Researcher: The target is the gamma-butyrobetaine hydroxylase-like N-terminal domain-containing protein from Rhodobacterales.

Target sequence: MINTLAATPDSRALTVTWDSGEESTLSAEILRREARDAYSIRERVDHGVVRVLPGIAITALVQVGHGGVNVHFSDGHDRAIYPFEYLRELVDRFDN

Starting binder: MEYKYGNLTVELEKEDDFTVITIYSDDSYQEAFINPDGKIHAFLFVDGKSKKKTFDEVEDLVEWVDENQ

The two are predicted to dock like this:
């Protein structure tokens, strides 16, 4: 379970504080590339990859229900939603 | 279009040439899309790990999500 979510001061990463006291960081680039909203799924099916602008940043975090967060990005993409279990998966894969 | 399936809310939103499917409750959230050829592509969570699945009918996807909450 997640205790807090916050963008870093430079807006280039998401800091996740877990209920265990663990603290993890996921870059905005990783979050955008690994987005699993329907538009990102379609882009990956059609083109094999989600294209990420250099310098991508987080512009907003919006809570979704009890178990997810909607992350808005500087490229205008505002549909990306990350269930907290997906954030755990991304941390395990990318934030050693 | 929106309807209920048990505790789930199912929304379909038609875009240009595909349809976005959103399935959610207080505790869960899943997205999928219907390809122009009718195949449904989803990224679903099983045992805390994401998996890519396809379905032939929206009902099959919704039933799967309901059973795996």
């Amino acid at each position: 379970m997640i205790n807090t979510l916050a963008a870093t001061p430079d807006s280039r990463a998401l800091t996740v504080t877990w209920d265990s006291g663990e603290e993890s960081t996921l870059s905005a680039e990783i979050l955008r590339r690994e987005a699993r909203d329907a538009y990102s799924i379609r882009e990956r099916v059609d083109h094999g990859v989600v294209r990420v602008l250099p310098g991508i940043a987080i512009t907003a975090l919006v809570q979704v229900g009890h178990g997810g967060v909607n992350v808005h990005f500087s490229d205008g993409h505002d549909r990306a939603i990350y269930p907290f279990e997906y954030l755990r998966e991304l941390v395990d894969r990318f934030d050693n | 279009m929106e309807y209920k399936y048990g505790n789930l809310t199912v929304e379909l939103e038609k875009e240009d040439d595909f349809t976005v499917i959103t399935i959610y409750s207080d505790d869960s959230y899943q997205e999928a899309f219907i390809n122009p050829d009718g195949k449904i592509h989803a990224f679903l969570f099983v045992d805390g790990k994401s998996k890519k699945k396809t379905f032939d009918e929206v009902e099959d996807l919704v039933e799967w999500v309901d059973e795996n909450q």

Modeller: All structures and binding effects here are computed, and only experiments could confirm them.

Researcher: The first round is Y29Q. The binder's Y29, on a strand, rests against the target's I81. What is your verdict?

Modeller: Unfavourable; predicted binding goes down. The variant has no reliable placement on the target. Glutamine probably covers the hydrophobic isoleucine less well than an aromatic ring does.

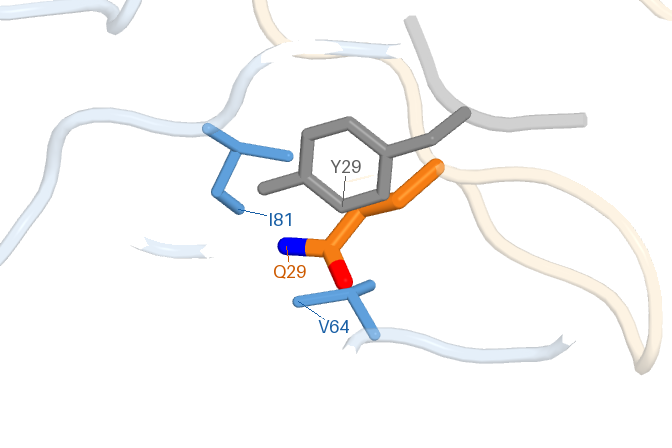
Y29Q beside the target's V64 and I81, with the old side chain gray, the new one orange and target residues blue. These views use one predicted model apiece and draw its polar contacts as dashes; the description keeps to bonds found in a majority of the models.

Researcher: Next come E15Q and F43W. The binder's loop residue E15 touches and hydrogen-bonds to the target's Y39, while its strand residue F43 meets R36 and I41. Would these substitutions improve on the starting design?

Modeller: No, the prediction is a lateral change. The pose is uncertain, so I can't say which contacts survive.

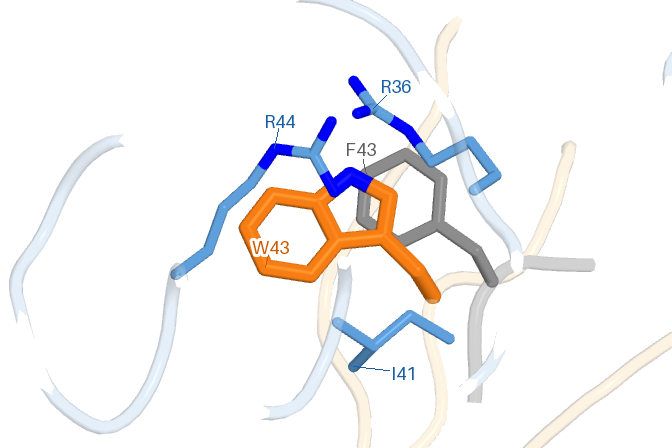
F43W with the target's R36, I41 and R44.

Researcher: Take D16E with H41E. The binder's D16 has no lasting target contact, and its H41 lies against the target's helical V45. Does this variant at least match the start?

Modeller: No, it is predicted to fall short, with no dependable pose. A carboxylate may be a poor neighbour for valine, though D16E could also contribute.

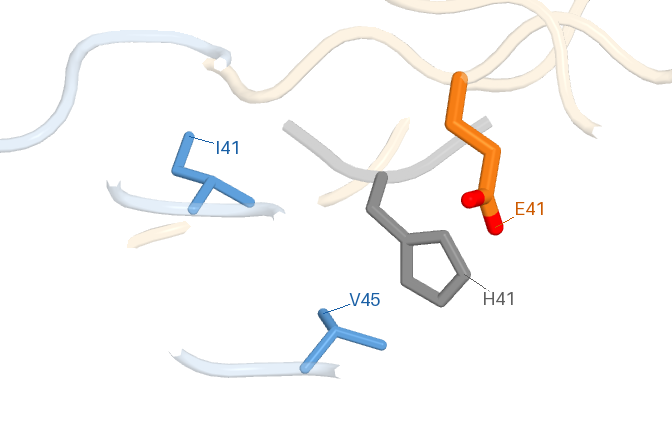
H41E near the target's I41 and V45.

Researcher: Would F18L with F33Y hurt binding? The binder's F18 sits in a loop against the target's Y39 and R42, and its F33, on a strand, covers I41, R42 and V45.

Modeller: No, I expect no real effect. L18 keeps the same partners, while Y33 loses V45. The binder also gains a salt bridge from E15 to the target's R79, and hydrogen bonds from Q30 and the F43 backbone to R36. Similar side chains seem tolerated here, but the starting design stays.

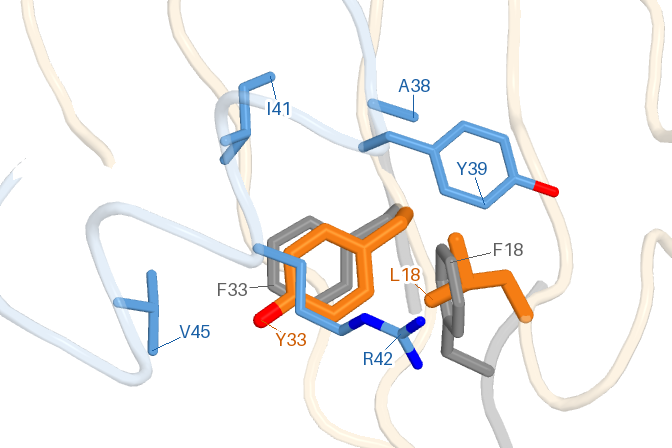
F18L and F33Y with the target's A38, Y39, I41, R42 and V45.

Researcher: How do you judge D26V? The binder's D26, in a loop, only grazes the target's H66.

Modeller: Neutral; predicted binding is flat. The placement is unsure, but so marginal a contact probably offers little to lose.

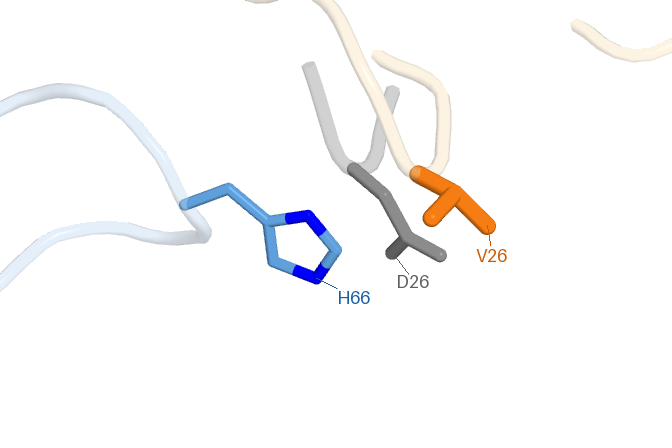
D26V near the target's H66.

Researcher: The binder's strand residue E13 just brushes the target's R79. Would E13A be a step up?

Modeller: No, a sideways move in the prediction, again without a trustworthy pose. The opposite charges may be too loosely paired to matter.

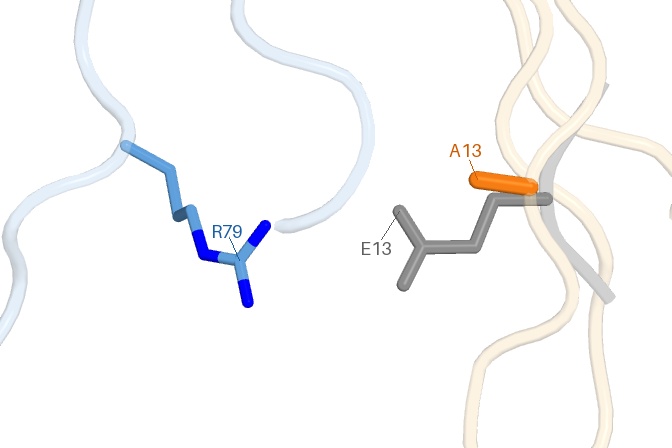
E13A near the target's R79.

Researcher: Now E31R with F43Q. The binder's E31 hydrogen-bonds to the backbone of the target's A38 and touches D37, despite their shared charge. Its F43 lies against R36 and I41. Is this at least as good as the start?

Modeller: No, it is expected to bind less well, and its position is unresolved. Arginine might seem a natural partner for D37, but it probably can't replace the glutamate's backbone hydrogen bond. F43Q may share the blame.

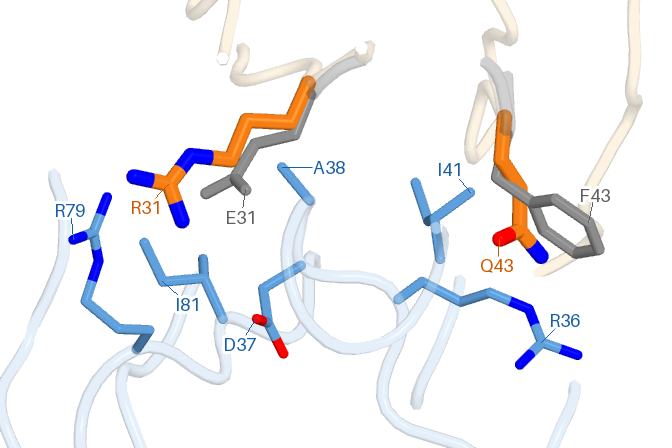
E31R and F43Q, laid onto the earlier design's pose, with the target's R36, D37, A38, I41, R79 and I81.

Researcher: Would H41Y with F45L do harm? On one binder strand, H41 touches the target's V45, and F45 sits against P83, E85 and Y86.

Modeller: No, they are predicted to help greatly, and this becomes the current lead. Both positions keep their partners, and the target's R36 gains hydrogen bonds from the binder's Q30 and the backbones of Y29 and F43. Tyrosine may cover the valine better, or the smaller leucine may let the strands settle closer, but neither substitution can be credited alone.

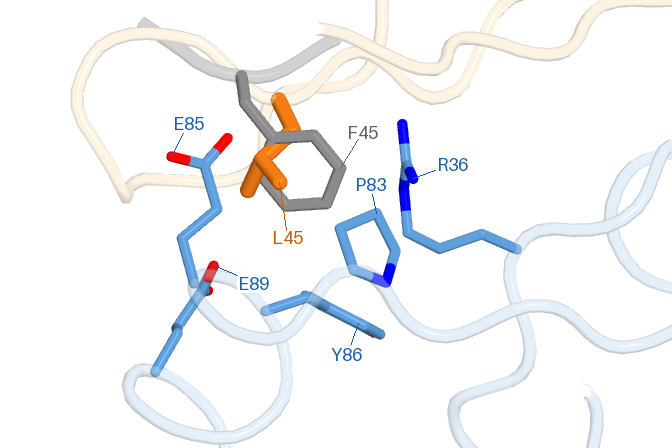
F45L with the target's R36, P83, E85, Y86 and E89.

Researcher: What is your assessment of S50Y with K52R? The binder's strand residue S50 touches the target's Y86 and hydrogen-bonds to E89 through side chain and backbone. Its K52 is near the similarly charged R44.

Modeller: Strongly unfavourable; predicted binding drops a long way. Y50 still meets Y86 but loses the bonds to E89, and R52 only skims R44 and V45. The binder's Y29 also loses its bond to R36, and F43 its contact with Y86. The added bulk may push the strands out of place.

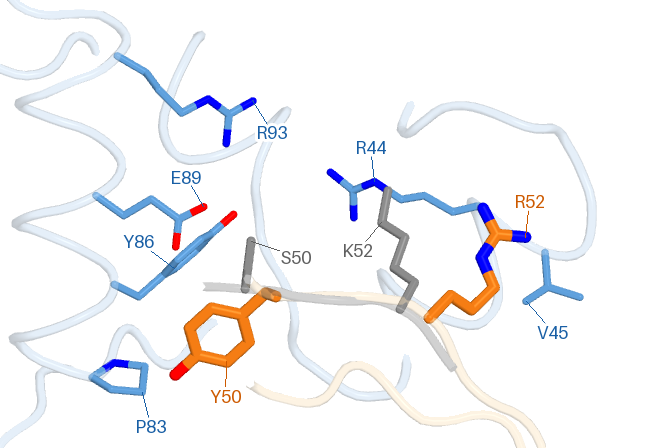
S50Y and K52R with the target's R44, V45, P83, Y86, E89 and R93.

Researcher: Would F43Y with L45A improve on the current lead? The binder's F43 contacts the target's R36, I41 and Y86, with a backbone hydrogen bond to R36. Its L45 meets P83, E85 and Y86.

Modeller: No, the prediction is a major setback, with no clear binding arrangement. Alanine may leave a gap where leucine sits, and the tyrosine's hydroxyl may fit poorly.

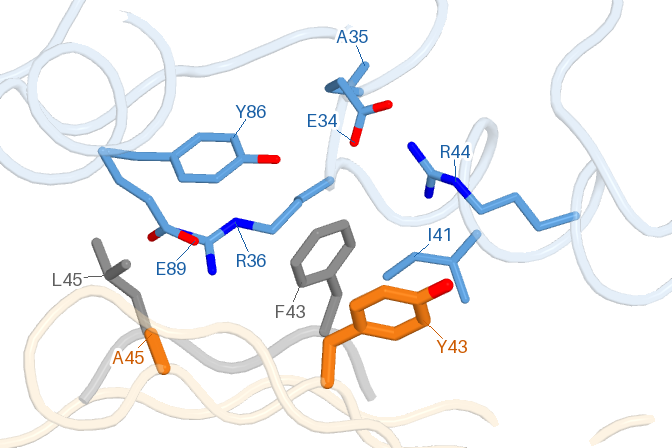
F43Y and L45A with the target's E34, A35, R36, I41, R44, Y86 and E89.

Researcher: Consider F43E alone, replacing that same ring beside the target's R36, I41 and Y86. Does it measure up to the current lead?

Modeller: Yes, it is predicted to surpass it, and takes over as lead. E43 keeps the backbone bond to R36 and the contact with I41, and adds a salt bridge to the target's R44. The binder's K52 no longer sits close to that arginine. Better charge pairing seems to outweigh the lost ring contacts and the lost hydrogen bonds from the binder's Y29 to R36 and S50 to E89.

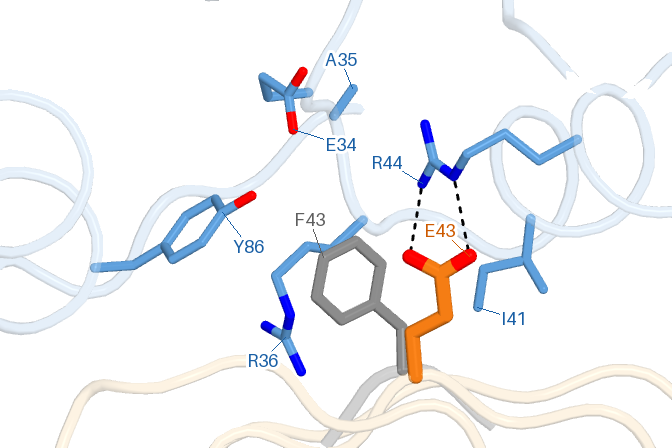
F43E with the target's E34, A35, R36, I41, R44 and Y86.

Researcher: Would E31K weaken binding? The binder's E31 still touches the target's D37 and bonds to the A38 backbone.

Modeller: Yes, it is predicted to hurt badly. K31 makes only glancing contact with R36, D37 and I41, and the backbone bond disappears. The binder's S50 regains its bond to E89, but K52 moves back beside R44. A carboxylate can accept a hydrogen bond from a backbone amide, whereas lysine and arginine side chains cannot, which would fit both substitutions at this position.

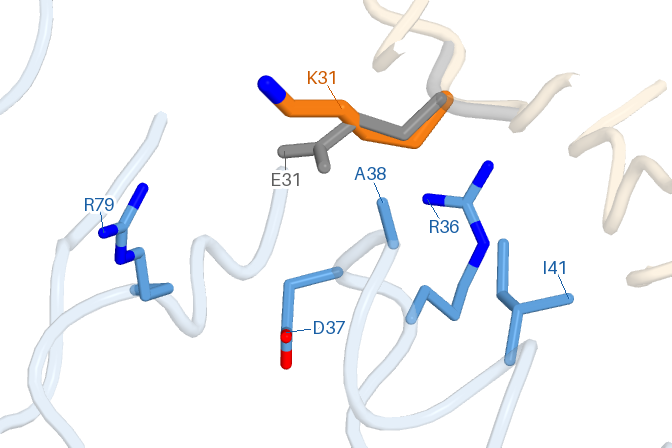
E31K with the target's R36, D37, A38, I41 and R79.

Researcher: How do you rate F18R with G48N, both in binder loops? F18 nestles against the target's A38, Y39 and R42, while G48 hardly reaches E85 and E89.

Modeller: Very unfavourable; predicted binding falls sharply and no pose is convincing. Unlike the earlier leucine, arginine would replace a hydrophobic contact with positive charge beside R42. Losing glycine may also strain its loop.

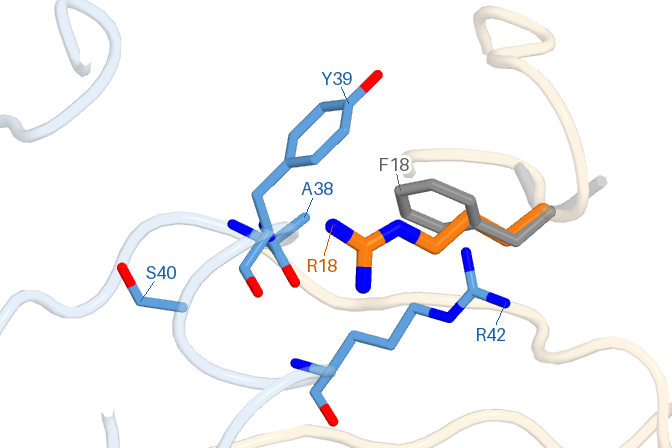
F18R, laid onto the earlier design's pose, with the target's A38, Y39, S40 and R42.

Researcher: Would S50V with W64Y be an upgrade? The binder's S50 now only brushes the target's R36 and Y86, and its helical W64 has no persistent target contact.

Modeller: Yes, a predicted improvement, and the new lead. V50 sits against Y86, and the binder's G48 gains a backbone bond to E85, although L45 loses P83 and K52 approaches R44. Valine suits a strand and may cover Y86 without tyrosine's bulk. Y64 remains off the interface but could act through the fold.

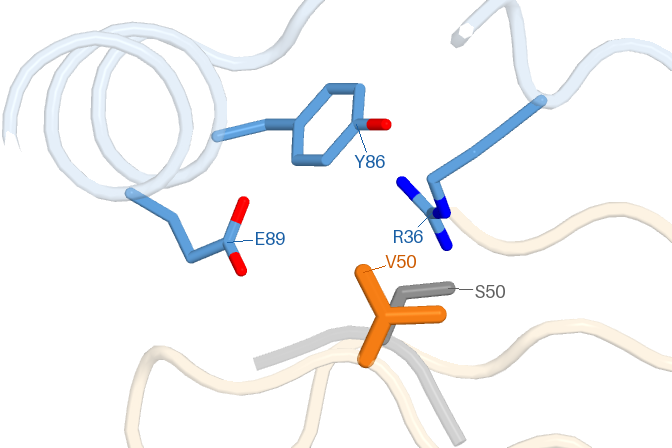
S50V with the target's R36, Y86 and E89.

Researcher: Next are L44F and K49P, on binder strands. L44 has faint contact with the target's R36, and K49 with E89. Does this variant hold level with the current lead?

Modeller: No, it falls short in the prediction. Neither new residue keeps a target contact. The binder's E43 gains a salt bridge to R36, and V50 touches that arginine, but its hydrogen bonds from Q30 and the E43 backbone vanish, and L45 loses E85. Proline, lacking a backbone amide hydrogen, may distort the sheet.

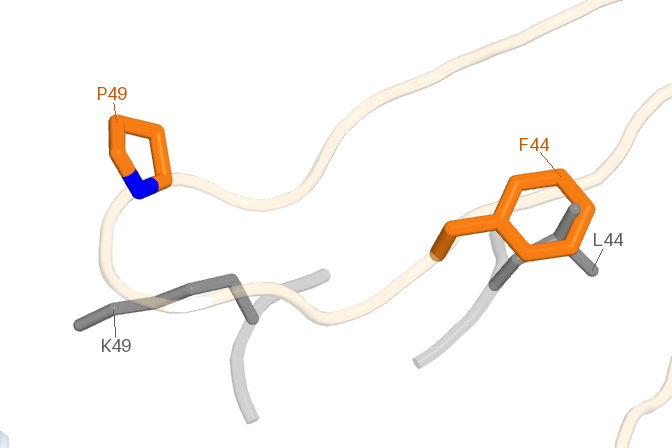
L44F and K49P, with the old binder laid onto the new pose and no target residue near enough to draw.

Researcher: Would F33Q with L45P cost us binding? The binder's F33 covers the target's I41, R42 and V45, and its L45 meets E85 and Y86.

Modeller: Yes, a large loss is predicted, with no credible pose. Glutamine gives up the ring on a largely hydrophobic patch, and proline probably disrupts the strand. Either could be responsible.

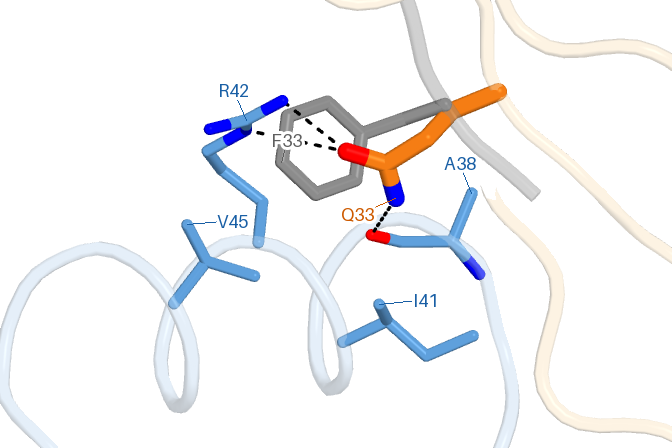
F33Q with the target's A38, I41, R42 and V45.

Researcher: What is your verdict on E43Y? The binder's E43 has a salt bridge to the target's R44, contact with I41 and a backbone bond to R36.

Modeller: Highly unfavourable; predicted binding goes well down. Y43 keeps the backbone bond and lies against R36, I41 and R44, and the binder's K52 moves away from R44. But the salt bridge is gone, which suggests that charge matters more here than coverage.

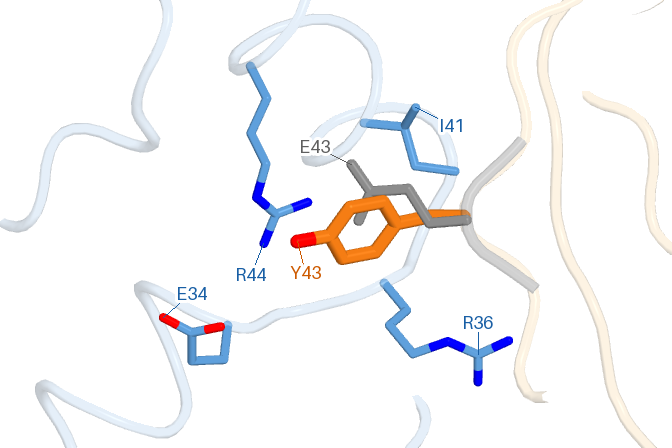
E43Y with the target's E34, R36, I41 and R44.

Researcher: Would V46L improve the current lead? The binder's V46 is on a strand, with no regular target contact.

Modeller: No, the predicted change is lateral, so the lead stays. L46 also makes no steady contact, and its neighbour L45 regains the target's P83 without evident benefit.

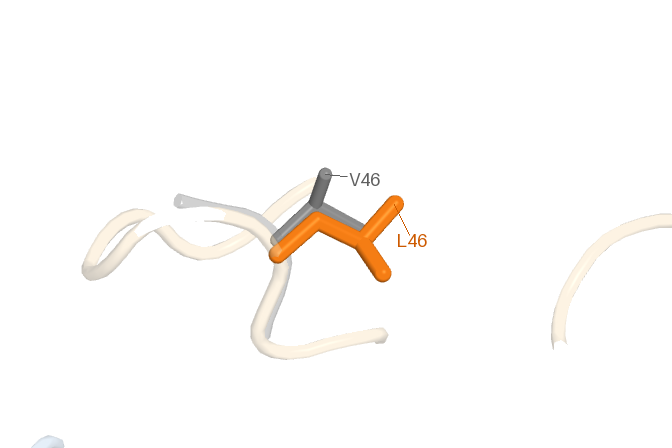
V46L, with no target residue near enough to draw.

Researcher: Which design is best overall, and what does this target want?

Modeller: The best carries H41Y, F43E, F45L, S50V and W64Y. It has a confidently modelled interface and is predicted to bind far better than the start.

Final binder: MEYKYGNLTVELEKEDDFTVITIYSDDSYQEAFINPDGKIYAELLVDGKVKKKTFDEVEDLVEYVDENQ

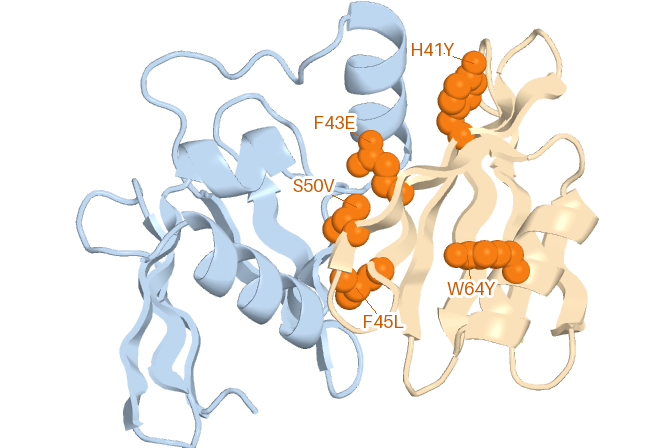
The final complex, with the target pale blue, the binder pale orange and side chains that differ from the start as orange spheres.

The predictions favour hydrophobic or aromatic side chains at binder positions 18, 33 and 41, covering the target's helix from A38 to V45, and Y29 against its I81. Around the target's Y86, they favour medium-sized hydrophobic residues, L45 and V50, though both arrive alongside other substitutions.

The clearest polar preferences are the binder's E31, bonding to the A38 backbone, and E43, pairing with R44. Its E15, D17 and Q30 also reach the target's Y39, R42 and R36 respectively, though none is tested alone.

The predictions argue against positive charge at binder position 31, tyrosine at 43 and glutamine at 29. Less certainly, since these substitutions come in pairs, they discourage charge at 18 or 41, glutamine at 33, alanine at 45, a bulky ring at 50 and proline in the contacting strands.